# Substitutions in an antibody Fv against sulfurtransferase TusA

The target, TusA: MSEYTLDCLGEACPVPLMKTEKELEKLNVGDLLIVSIDHSCAMKNVPEWARAQGHNVEIEEVDDGEWEVVIEKTK

The starting Fv: VH: QVQLQESGPGLVKPSQTLSLTCSFSGFSLDYFGTSVGWIRQPSGKGLEWLAHIYRHDDKYYNPSLKSRLTISKDTSKNQVSLKITSVTAADTAVYFCARFNIFKESLDSWGQGTLVTVSS VL: DIQMTQSTSSLSASVGDRVTITCRASQSISRRLNWYQQKPGKAVKLLIYWAKKLQSGVPSRFSGSGSGTDYTLTISSLQQEDFATYFCQQITVSSWTFGQGTKLEIK

Here is the predicted structure of the unmutated complex.
Amino acid sequence: MSEYTLDCLGEACPVPLMKTEKELEKLNVGDLLIVSIDHSCAMKNVPEWARAQGHNVEIEEVDDGEWEVVIEKTK
Amino acid sequence: QVQLQESGPGLVKPSQTLSLTCSFSGFSLDYFGTSVGWIRQPSGKGLEWLAHIYRHDDKYYNPSLKSRLTISKDTSKNQVSLKITSVTAADTAVYFCARFNIFKESLDSWGQGTLVTVSS
Amino acid sequence: DIQMTQSTSSLSASVGDRVTITCRASQSISRRLNWYQQKPGKAVKLLIYWAKKLQSGVPSRFSGSGSGTDYTLTISSLQQEDFATYFCQQITVSSWTFGQGTKLEIK
């Protein structure tokens, strides 16, 4: 299991989702991608998209107005 | 409330196997990215990571000690156990268990530690 | 394979002092740098994660800074309860590497 980070602070939709999809393609099943987000649109659509792809997803606010979306690649 | 508690034998004779158990509450190893692991501290010395384990049985060991370490879990009992074979006086230490939190990438909760003395 | 070095093993200071504790990584690391406080007979306490983020419940007199290979923990106005040993840590999914520790003592 390898962990990768993707910094999307300051980026509005659709950029965080586009970057998340691109980075997940490079990873192996079982790898983790941690996406940092500070826009409300991305905070909703990145986890929603990842779950729709069948990945395991958790999200938590880690600072005021900053979220992390942790994605475990399942397929 | 997240809590961890170490239990161990207190005293172990040289060449024997040391067995430790971490019992925890307020979280589960069923969540991905969460890990529980072991750190030890000999008297007057620094902290030394030993091993940690994830829900999919992904296990990681300190390379310098790997041949003597076995980590395991019982998810239904919220327990993580560590065995250290062929102990010597150098294994005398306080043993801690701690939780890795993926969102902070840190050990955000620790047990109070349990002293294990290796003595004849 | 990353080594974490705290070159100062102990510091002496007085209540009210500004204290800095340093930590150096053997190669450039990302934000995965943590600071912990240890007092004898007590559970180790997380202070700072991601090099500079303050853990919930930790007083604002604690702060972290640094990037690349050089990191610092600062206590802006030392309190009696801050006399303890402080560890830096680099952490990954596969490896939990600690510095040697810096003991902060009463002058």
């Amino acid at each position: 299991m390898s962990e990768y980070t993707l910094d999307c602070l300051g980026e509005a939709c659709p950029v965080p989702l586009m970057k998340t999809e691109k980075e997940l393609e490079k990873l192996n099943v079982g790898d983790l991608l941690i996406v940092s987000i500070d826009h409300s649109c991305a905070m909703k659509n990145v986890p929603e998209w990842a779950r729709a792809q069948g990945h395991n997803v958790e999200i938590e606010e880690v600072d005021d107005g900053e979220w992390e979306v942790v994605i475990e690649k399942t397929k | 409330q997240v809590q961890l508690q170490e239990s161990g034998p207190g005293l172990v004779k040289p060449s024997q196997t040391l067995s430790l158990t971490c019992s925890f509450s307020g979280f589960s190893l069923d969540y991905f990215g969460t890990s529980v692991g072991w750190i030890r501290q000999p008297s007057g010395k620094g902290l030394e990571w030993l091993a940690h384990i994830y829900r999919h049985d992904d296990k990681y060991y300190n390379p310098s000690l790997k041949s003597r370490l076995t980590i395991s879990k019982d998810t239904s009992k919220n327990q993580v156990s560590l065995k250290i074979t062929s102990v010597t006086a150098a294994d005398t230490a306080v043993y801690f268990c701690a939780r890795f939190n993926i969102f902070k990438e840190s050990l955000d909760s620790w047990g109070q530690g349990t002293l294990v003395t290796v003595s004849s | 394979d990353i080594q974490m070095t705290q070159s100062t093993s102990s510091l002496s200071a007085s209540v009210g002092d500004r204290v800095t504790i340093t930590c150096r990584a053997s190669q450039s690391i990302s934000r995965r740098l943590n600071w912990y406080q240890q007092k004898p007979g007590k559970a180790v306490k997380l202070l700072i994660y991601w090099a500079k983020k303050l853990q919930s419940g930790v007083p604002s007199r604690f702060s972290g800074s640094g990037s690349g290979t050089d990191y610092t923990l600062t206590i802006s106005s030392l309190q009696q309860e801050d006399f303890a040993t402080y560890f830096c840590q680099q952490i990954t999914v596969s490896s939990w590497t600690f510095g040697q520790g810096t003991k902060l003592e009463i002058k």

The site is an acidic β-sheet face, where target Glu3, Glu58, Glu60, Asp63, Glu66, Glu68 and Glu72 accompany the hydrophobic Leu32, Ile34, Val62 and Val70. Target Met1 lies in an adjoining loop. Binder residues are labelled heavy or light, and numbering runs sequentially along each chain, not by an antibody convention.

All structures and binding effects here are computed, not measured. Each trial modifies the best design so far, called the reference, and is compared with it.

## Trial 1: Heavy 32 and 103

With histidine in place of heavy Phe32 and leucine in place of heavy Phe103, the variant is, by the model's reckoning, a far weaker binder. In the reference, heavy Phe32 lies against target Asn56, Val57, Glu58, Val70 and Glu72, while heavy Phe103 covers target Glu58 to Glu60, Glu68 and Val70. The variant cannot be placed reliably, and neither substitution can be blamed alone.

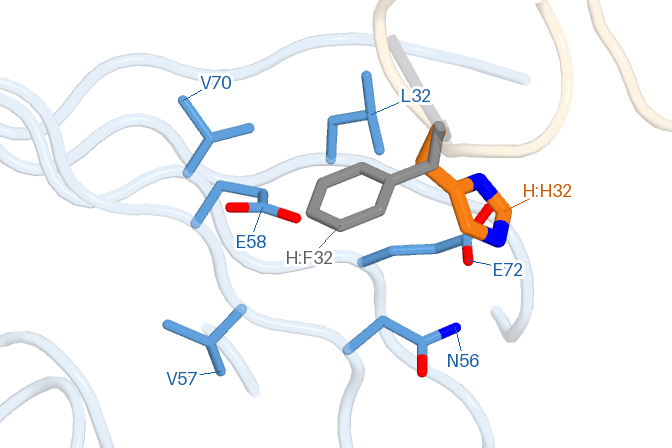
Histidine (orange) in place of heavy Phe32 (gray), overlaid on the reference pose beside target Asn56, Val57 and Glu58 (blue). Here and below, any dashes link polar atoms that lie close in one sampled model; the description keeps to bonds found in a majority of the models.

## Trial 2: Heavy 55

With tyrosine in place of heavy Arg55, the binder is predicted to grip the target worse. The arginine forms a salt bridge with target Glu72. Lost charge or an awkwardly fitting ring could be responsible, but the variant's pose is too uncertain to tell.

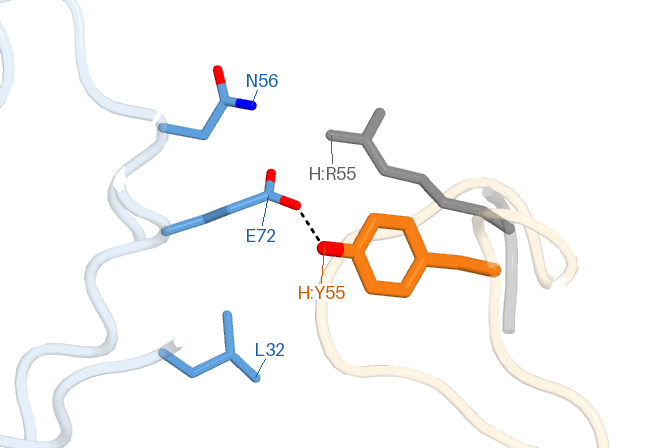
Tyrosine in place of heavy Arg55, with target Leu32, Asn56 and Glu72.

## Trial 3: Light 93

The binder takes tyrosine in place of light Val93, and its computed affinity falls. The valine, in CDR-L3, rests against target Met1 and Glu3. No dependable pose emerges for the variant, though a large ring may be hard to accommodate there.

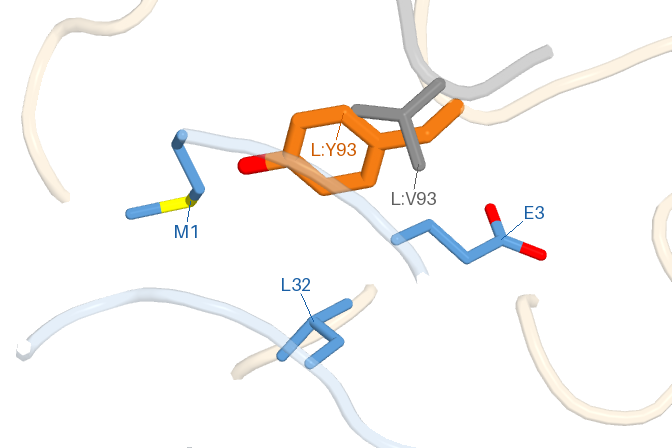
Tyrosine in place of light Val93, with target Met1, Glu3 and Leu32.

## Trial 4: Heavy 60 and 103

For phenylalanine in place of heavy Tyr60 and leucine in place of heavy Phe103, the prediction is better binding. Without its hydroxyl, heavy 60 loses a hydrogen bond to the target Met1 backbone and only grazes that residue. The leucine retains just the packing on target Glu58.

Elsewhere, heavy Tyr31 gains a hydrogen bond to target Glu58, heavy Asp58 meets target Met1, and heavy Ile102 trades target Ile34 for Leu32. Heavy Phe32 leaves target Val70, and light Tyr49 loses its bond to the target Val62 backbone. The benefit may come from this resettling, and it belongs to the pair. Both substitutions enter the reference.

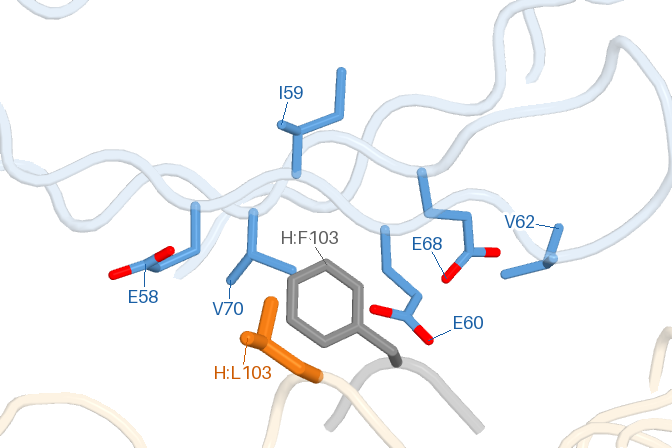
Leucine in place of heavy Phe103, with target Glu58, Ile59, Glu60 and Val70.

## Trial 5: Heavy 102

By the model's reckoning, leucine in place of heavy Ile102 makes a far weaker binder. The isoleucine, in CDR-H3, sits on target Leu32 and Val70; the variant has no trustworthy pose. Since these side chains are isomers, branching probably matters here beyond hydrophobicity alone.

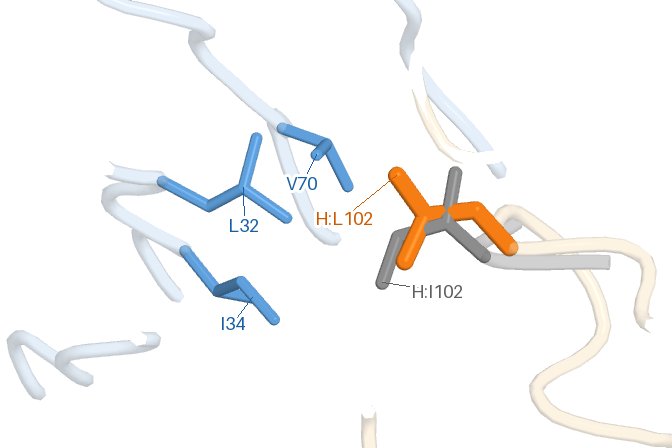
Leucine in place of heavy Ile102, with target Leu32, Ile34 and Val70.

## Trial 6: Light 31 and 53

With lysine in place of light Arg31 and tyrosine in place of light Lys53, the modelled grip is far worse. In the reference, light Arg31 forms salt bridges with target Asp63 and Glu66, and light Lys53 hydrogen-bonds to the target Glu61 backbone. The pair reduces positive charge beside an acidic stretch, but without a reliable structure the cause remains unresolved.

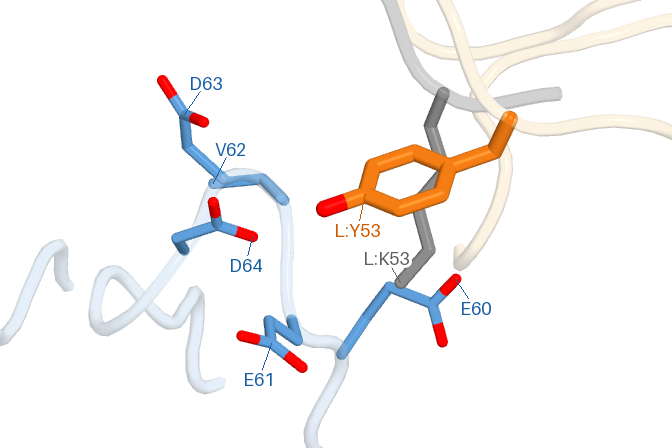
Tyrosine in place of light Lys53, with target Glu61, Val62 and Asp63.

## Trial 7: Heavy 58

The binder receives tyrosine in place of heavy Asp58, and its predicted affinity falls steeply. The aspartate touches target Met1 and hydrogen-bonds to its backbone. A bulky ring may be unable to reproduce that short polar contact, although the variant's placement is uncertain.

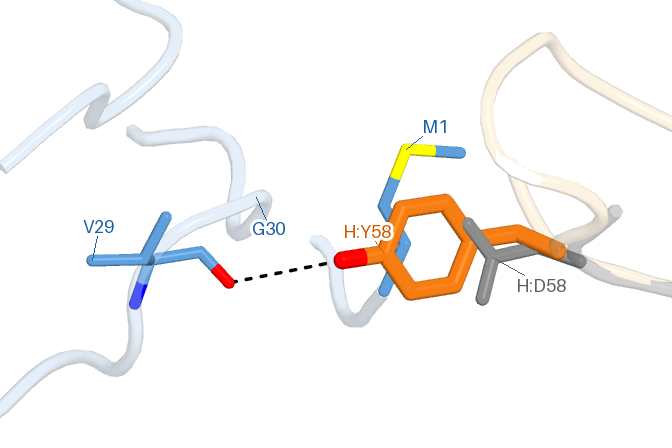
Tyrosine in place of heavy Asp58, with target Met1, Val29 and Gly30.

## Trial 8: Heavy 58

For leucine in place of heavy Asp58, the computed verdict is far worse binding, with no convincing pose. Leucine is nearer aspartate in size, but its side chain cannot hydrogen-bond to target Met1. Together, trials 7 and 8 suggest a preference for a small polar group, perhaps specifically an acid.

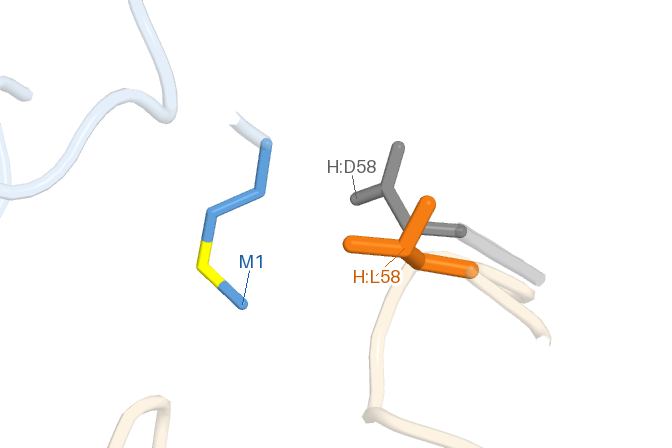
Leucine in place of heavy Asp58, with target Met1.

## Trial 9: Heavy 54 and light 31

Valine in place of heavy Tyr54 and histidine in place of light Arg31 give, by the model's reckoning, a far weaker binder. The original residues reach target Met1 and target Asp63 and Glu66, respectively. Both replacements are shorter and may fall short of these partners, but the complex is poorly defined and their effects cannot be separated.

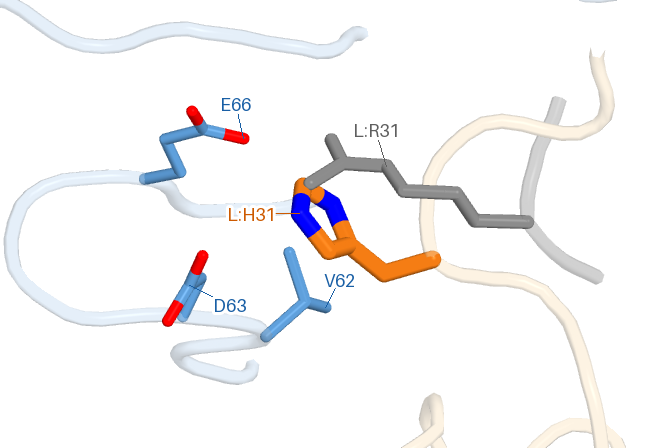
Histidine in place of light Arg31, with target Val62, Asp63 and Glu66.

## Trial 10: Heavy 103

With valine in place of heavy Leu103, the binder is expected to grip about the same. Leucine contacts target Glu58, whereas valine also meets Ile59 and Glu60, and light Tyr49 gains packing on target Glu60. These added contacts bring no clear benefit, so the reference keeps leucine.

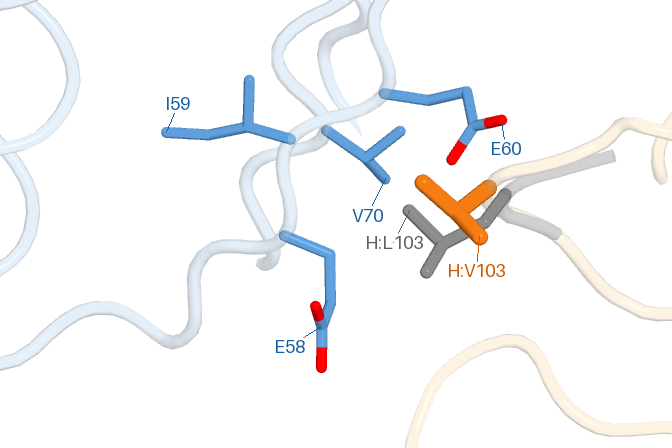
Valine in place of heavy Leu103, with target Glu58, Ile59 and Glu60.

## Trial 11: Heavy 32

The binder takes leucine in place of heavy Phe32, and its modelled affinity drops sharply. The phenyl ring spans target Asn56, Val57, Glu58 and Glu72, whereas the variant finds no secure pose. A broad, flat side chain probably covers these strands better than a branched one.

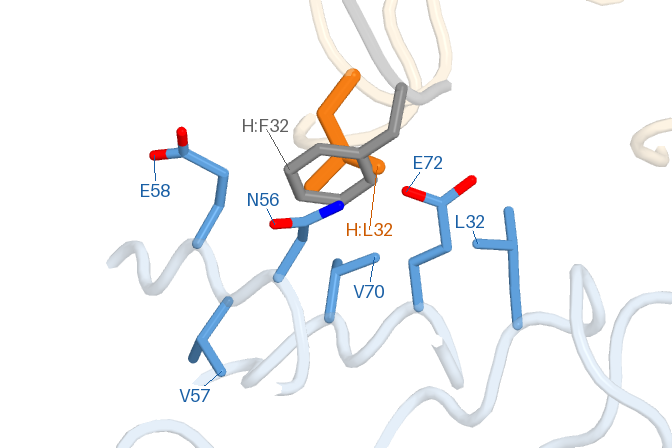
Leucine in place of heavy Phe32, with target Asn56, Val57, Glu58 and Glu72.

## Trial 12: Light 31

For asparagine in place of light Arg31, the prediction is far worse binding. Arginine pairs with target Asp63 and Glu66, while the variant's contacts cannot be assigned. Asparagine is both smaller and neutral, so lost reach or bulk could matter as much as lost charge.

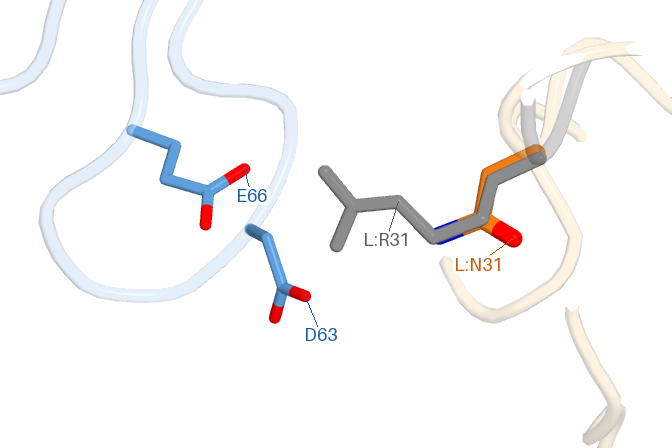
Asparagine in place of light Arg31, with target Asp63 and Glu66.

## Trial 13: Heavy 105

By the model's reckoning, histidine in place of heavy Glu105 makes a far stronger binder. The glutamate holds a negative charge close to target Glu3 and Glu68; histidine instead hydrogen-bonds to Glu3. Exchanging repulsion for a favorable polar contact is the likely explanation.

Heavy Phe60 also settles onto target Met1, while light Tyr49 loses a hydrogen bond to target Glu60 and light Lys52 loses packing on target Asp63. This variant becomes the reference.

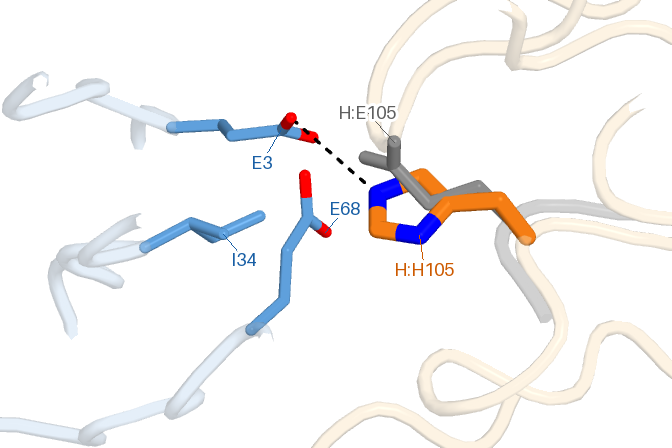
Histidine in place of heavy Glu105, with target Glu3, Ile34 and Glu68.

## Trial 14: Heavy 32

With tryptophan in place of heavy Phe32, the binder is predicted to grip better. The larger ring covers the same target residues: Asn56, Val57, Glu58 and Glu72. Heavy Leu103 gains packing on target Ile59, and heavy His105 on target Glu3 and Ile34.

Salt bridges are lost from heavy Arg55 to target Glu72, light Arg31 to target Asp63, and light Arg32 to target Glu68. Improved packing apparently outweighs them, and tryptophan is carried forward.

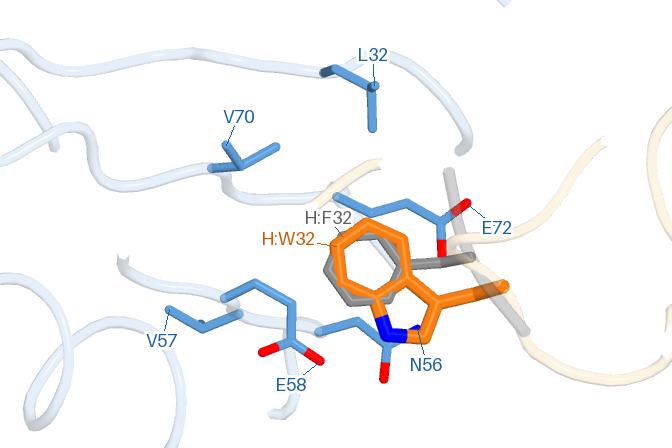
Tryptophan in place of heavy Phe32, with target Asn56, Val57, Glu58 and Glu72.

## Trial 15: Light 93

The binder receives asparagine in place of light Val93, and its computed affinity falls. This position's backbone still hydrogen-bonds to target Glu3, but its packing on target Met1, Glu3 and Leu32 disappears. Heavy His105 and light Ser30 also lose packing, while light Lys53 gains a salt bridge to target Glu60. Taken with trial 3, this suggests a place for a compact hydrophobic side chain.

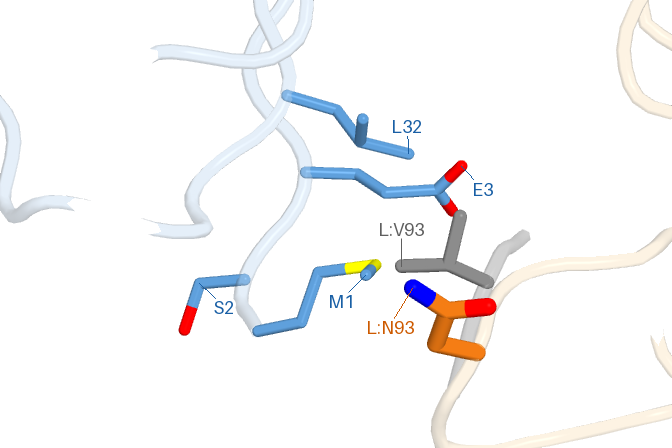
Asparagine in place of light Val93, with target Met1, Glu3 and Leu32.

## Trial 16: Light 53

For tryptophan in place of light Lys53, the modelled verdict is far worse binding. Tryptophan keeps the bond to the target Glu61 backbone and the contact with Val62, and adds Asp63, so its own contacts do not explain the result. Light Arg31 and Arg32 even regain salt bridges. Possible causes are the missing positive charge and the packing lost by heavy Leu103 and His105.

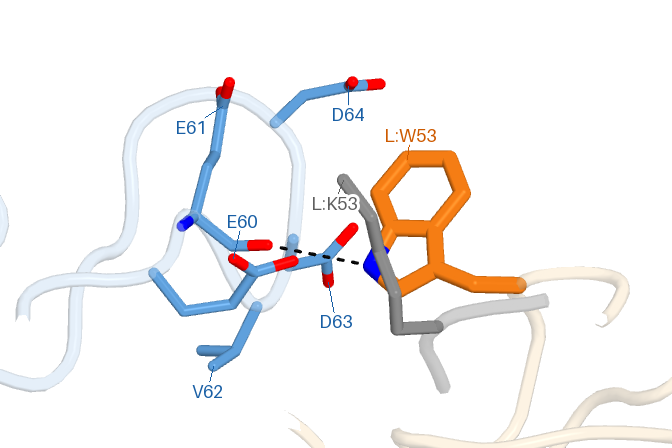
Tryptophan in place of light Lys53, with target Glu61, Val62 and Asp63.

## Trial 17: Light 50

By the model's reckoning, leucine in place of light Trp50 gives a weaker binder. Tryptophan lies across target Ile34, Val62 and Glu68, whereas leucine merely brushes Glu60, Val62 and Glu68. Heavy Leu103 and His105 lose packing too, although light Arg32 recovers its salt bridge to target Glu68. Leucine seems too small to fill this space.

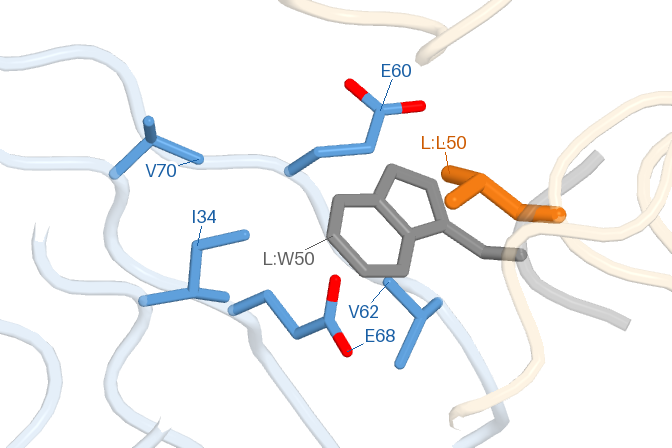
Leucine in place of light Trp50, with target Ile34, Val62 and Glu68.

## Trial 18: Light 31

With tyrosine in place of light Arg31, the predicted grip is about the same. Arginine's salt bridges, now to target Glu66 and Glu68, give way to glancing contacts with target Leu9 and Glu68. Light Trp50 gains packing on target Val70, which may compensate. Positive charge at light 31 thus appears dispensable in this background, though the reference keeps arginine.

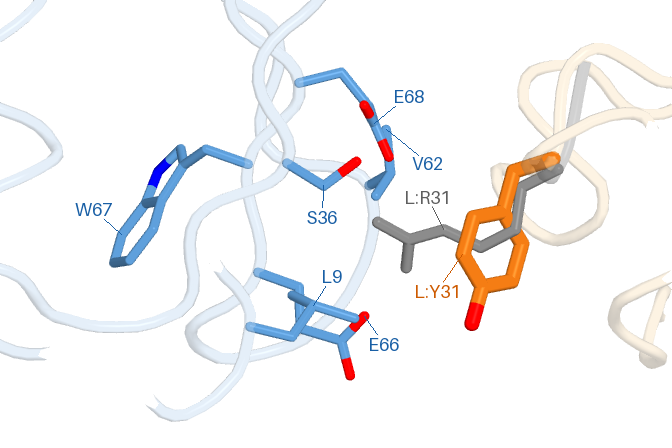
Tyrosine in place of light Arg31, with target Leu9, Glu66 and Glu68.

## The resulting design

The best design of the series, from trial 14: VH: QVQLQESGPGLVKPSQTLSLTCSFSGFSLDYWGTSVGWIRQPSGKGLEWLAHIYRHDDKFYNPSLKSRLTISKDTSKNQVSLKITSVTAADTAVYFCARFNILKHSLDSWGQGTLVTVSS VL: DIQMTQSTSSLSASVGDRVTITCRASQSISRRLNWYQQKPGKAVKLLIYWAKKLQSGVPSRFSGSGSGTDYTLTISSLQQEDFATYFCQQITVSSWTFGQGTKLEIK

It differs from the start by heavy Trp32, Phe60, Leu103 and His105. It is predicted to bind far better, and its interface is modelled with confidence.

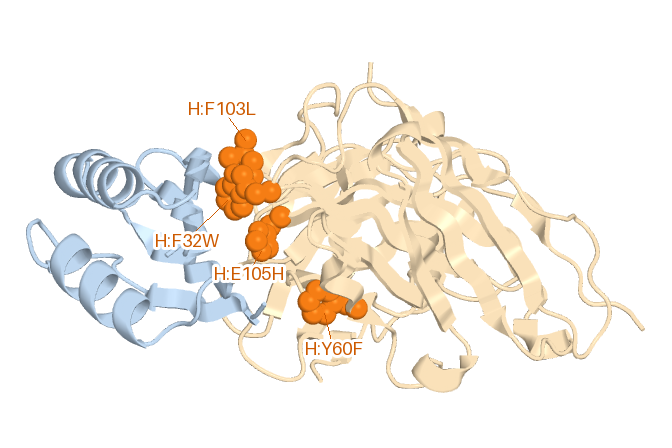
The final complex, with TusA in pale blue, the Fv in pale orange and the side chains that differ from the start as orange spheres.

## What TusA asks of a binder

The predictions favor close packing across the sheet, with neutral or positive groups facing its acids. At heavy 105 they prefer histidine, which can hydrogen-bond to target Glu3. Large aromatic rings suit heavy 32 and light 50, while β-branched hydrophobic residues suit heavy 102 (isoleucine) and light 93 (valine). Heavy 103 accepts leucine or valine, though the gain with leucine is seen only alongside heavy Phe60.

Among the polar positions, the predictions favor keeping heavy Asp58 near target Met1, along with heavy Arg55 and light Lys53. Light 31 appears to need a large side chain, with arginine and tyrosine comparable in the final background.

They disfavor an acid beside target Glu3 and Glu68, leucine in place of the broad rings at heavy 32 and light 50, and bulky aromatics at heavy 58, light 53 or light 93. Added contacts or salt bridges alone do not ensure better predicted binding, so each substitution is best judged across the whole interface.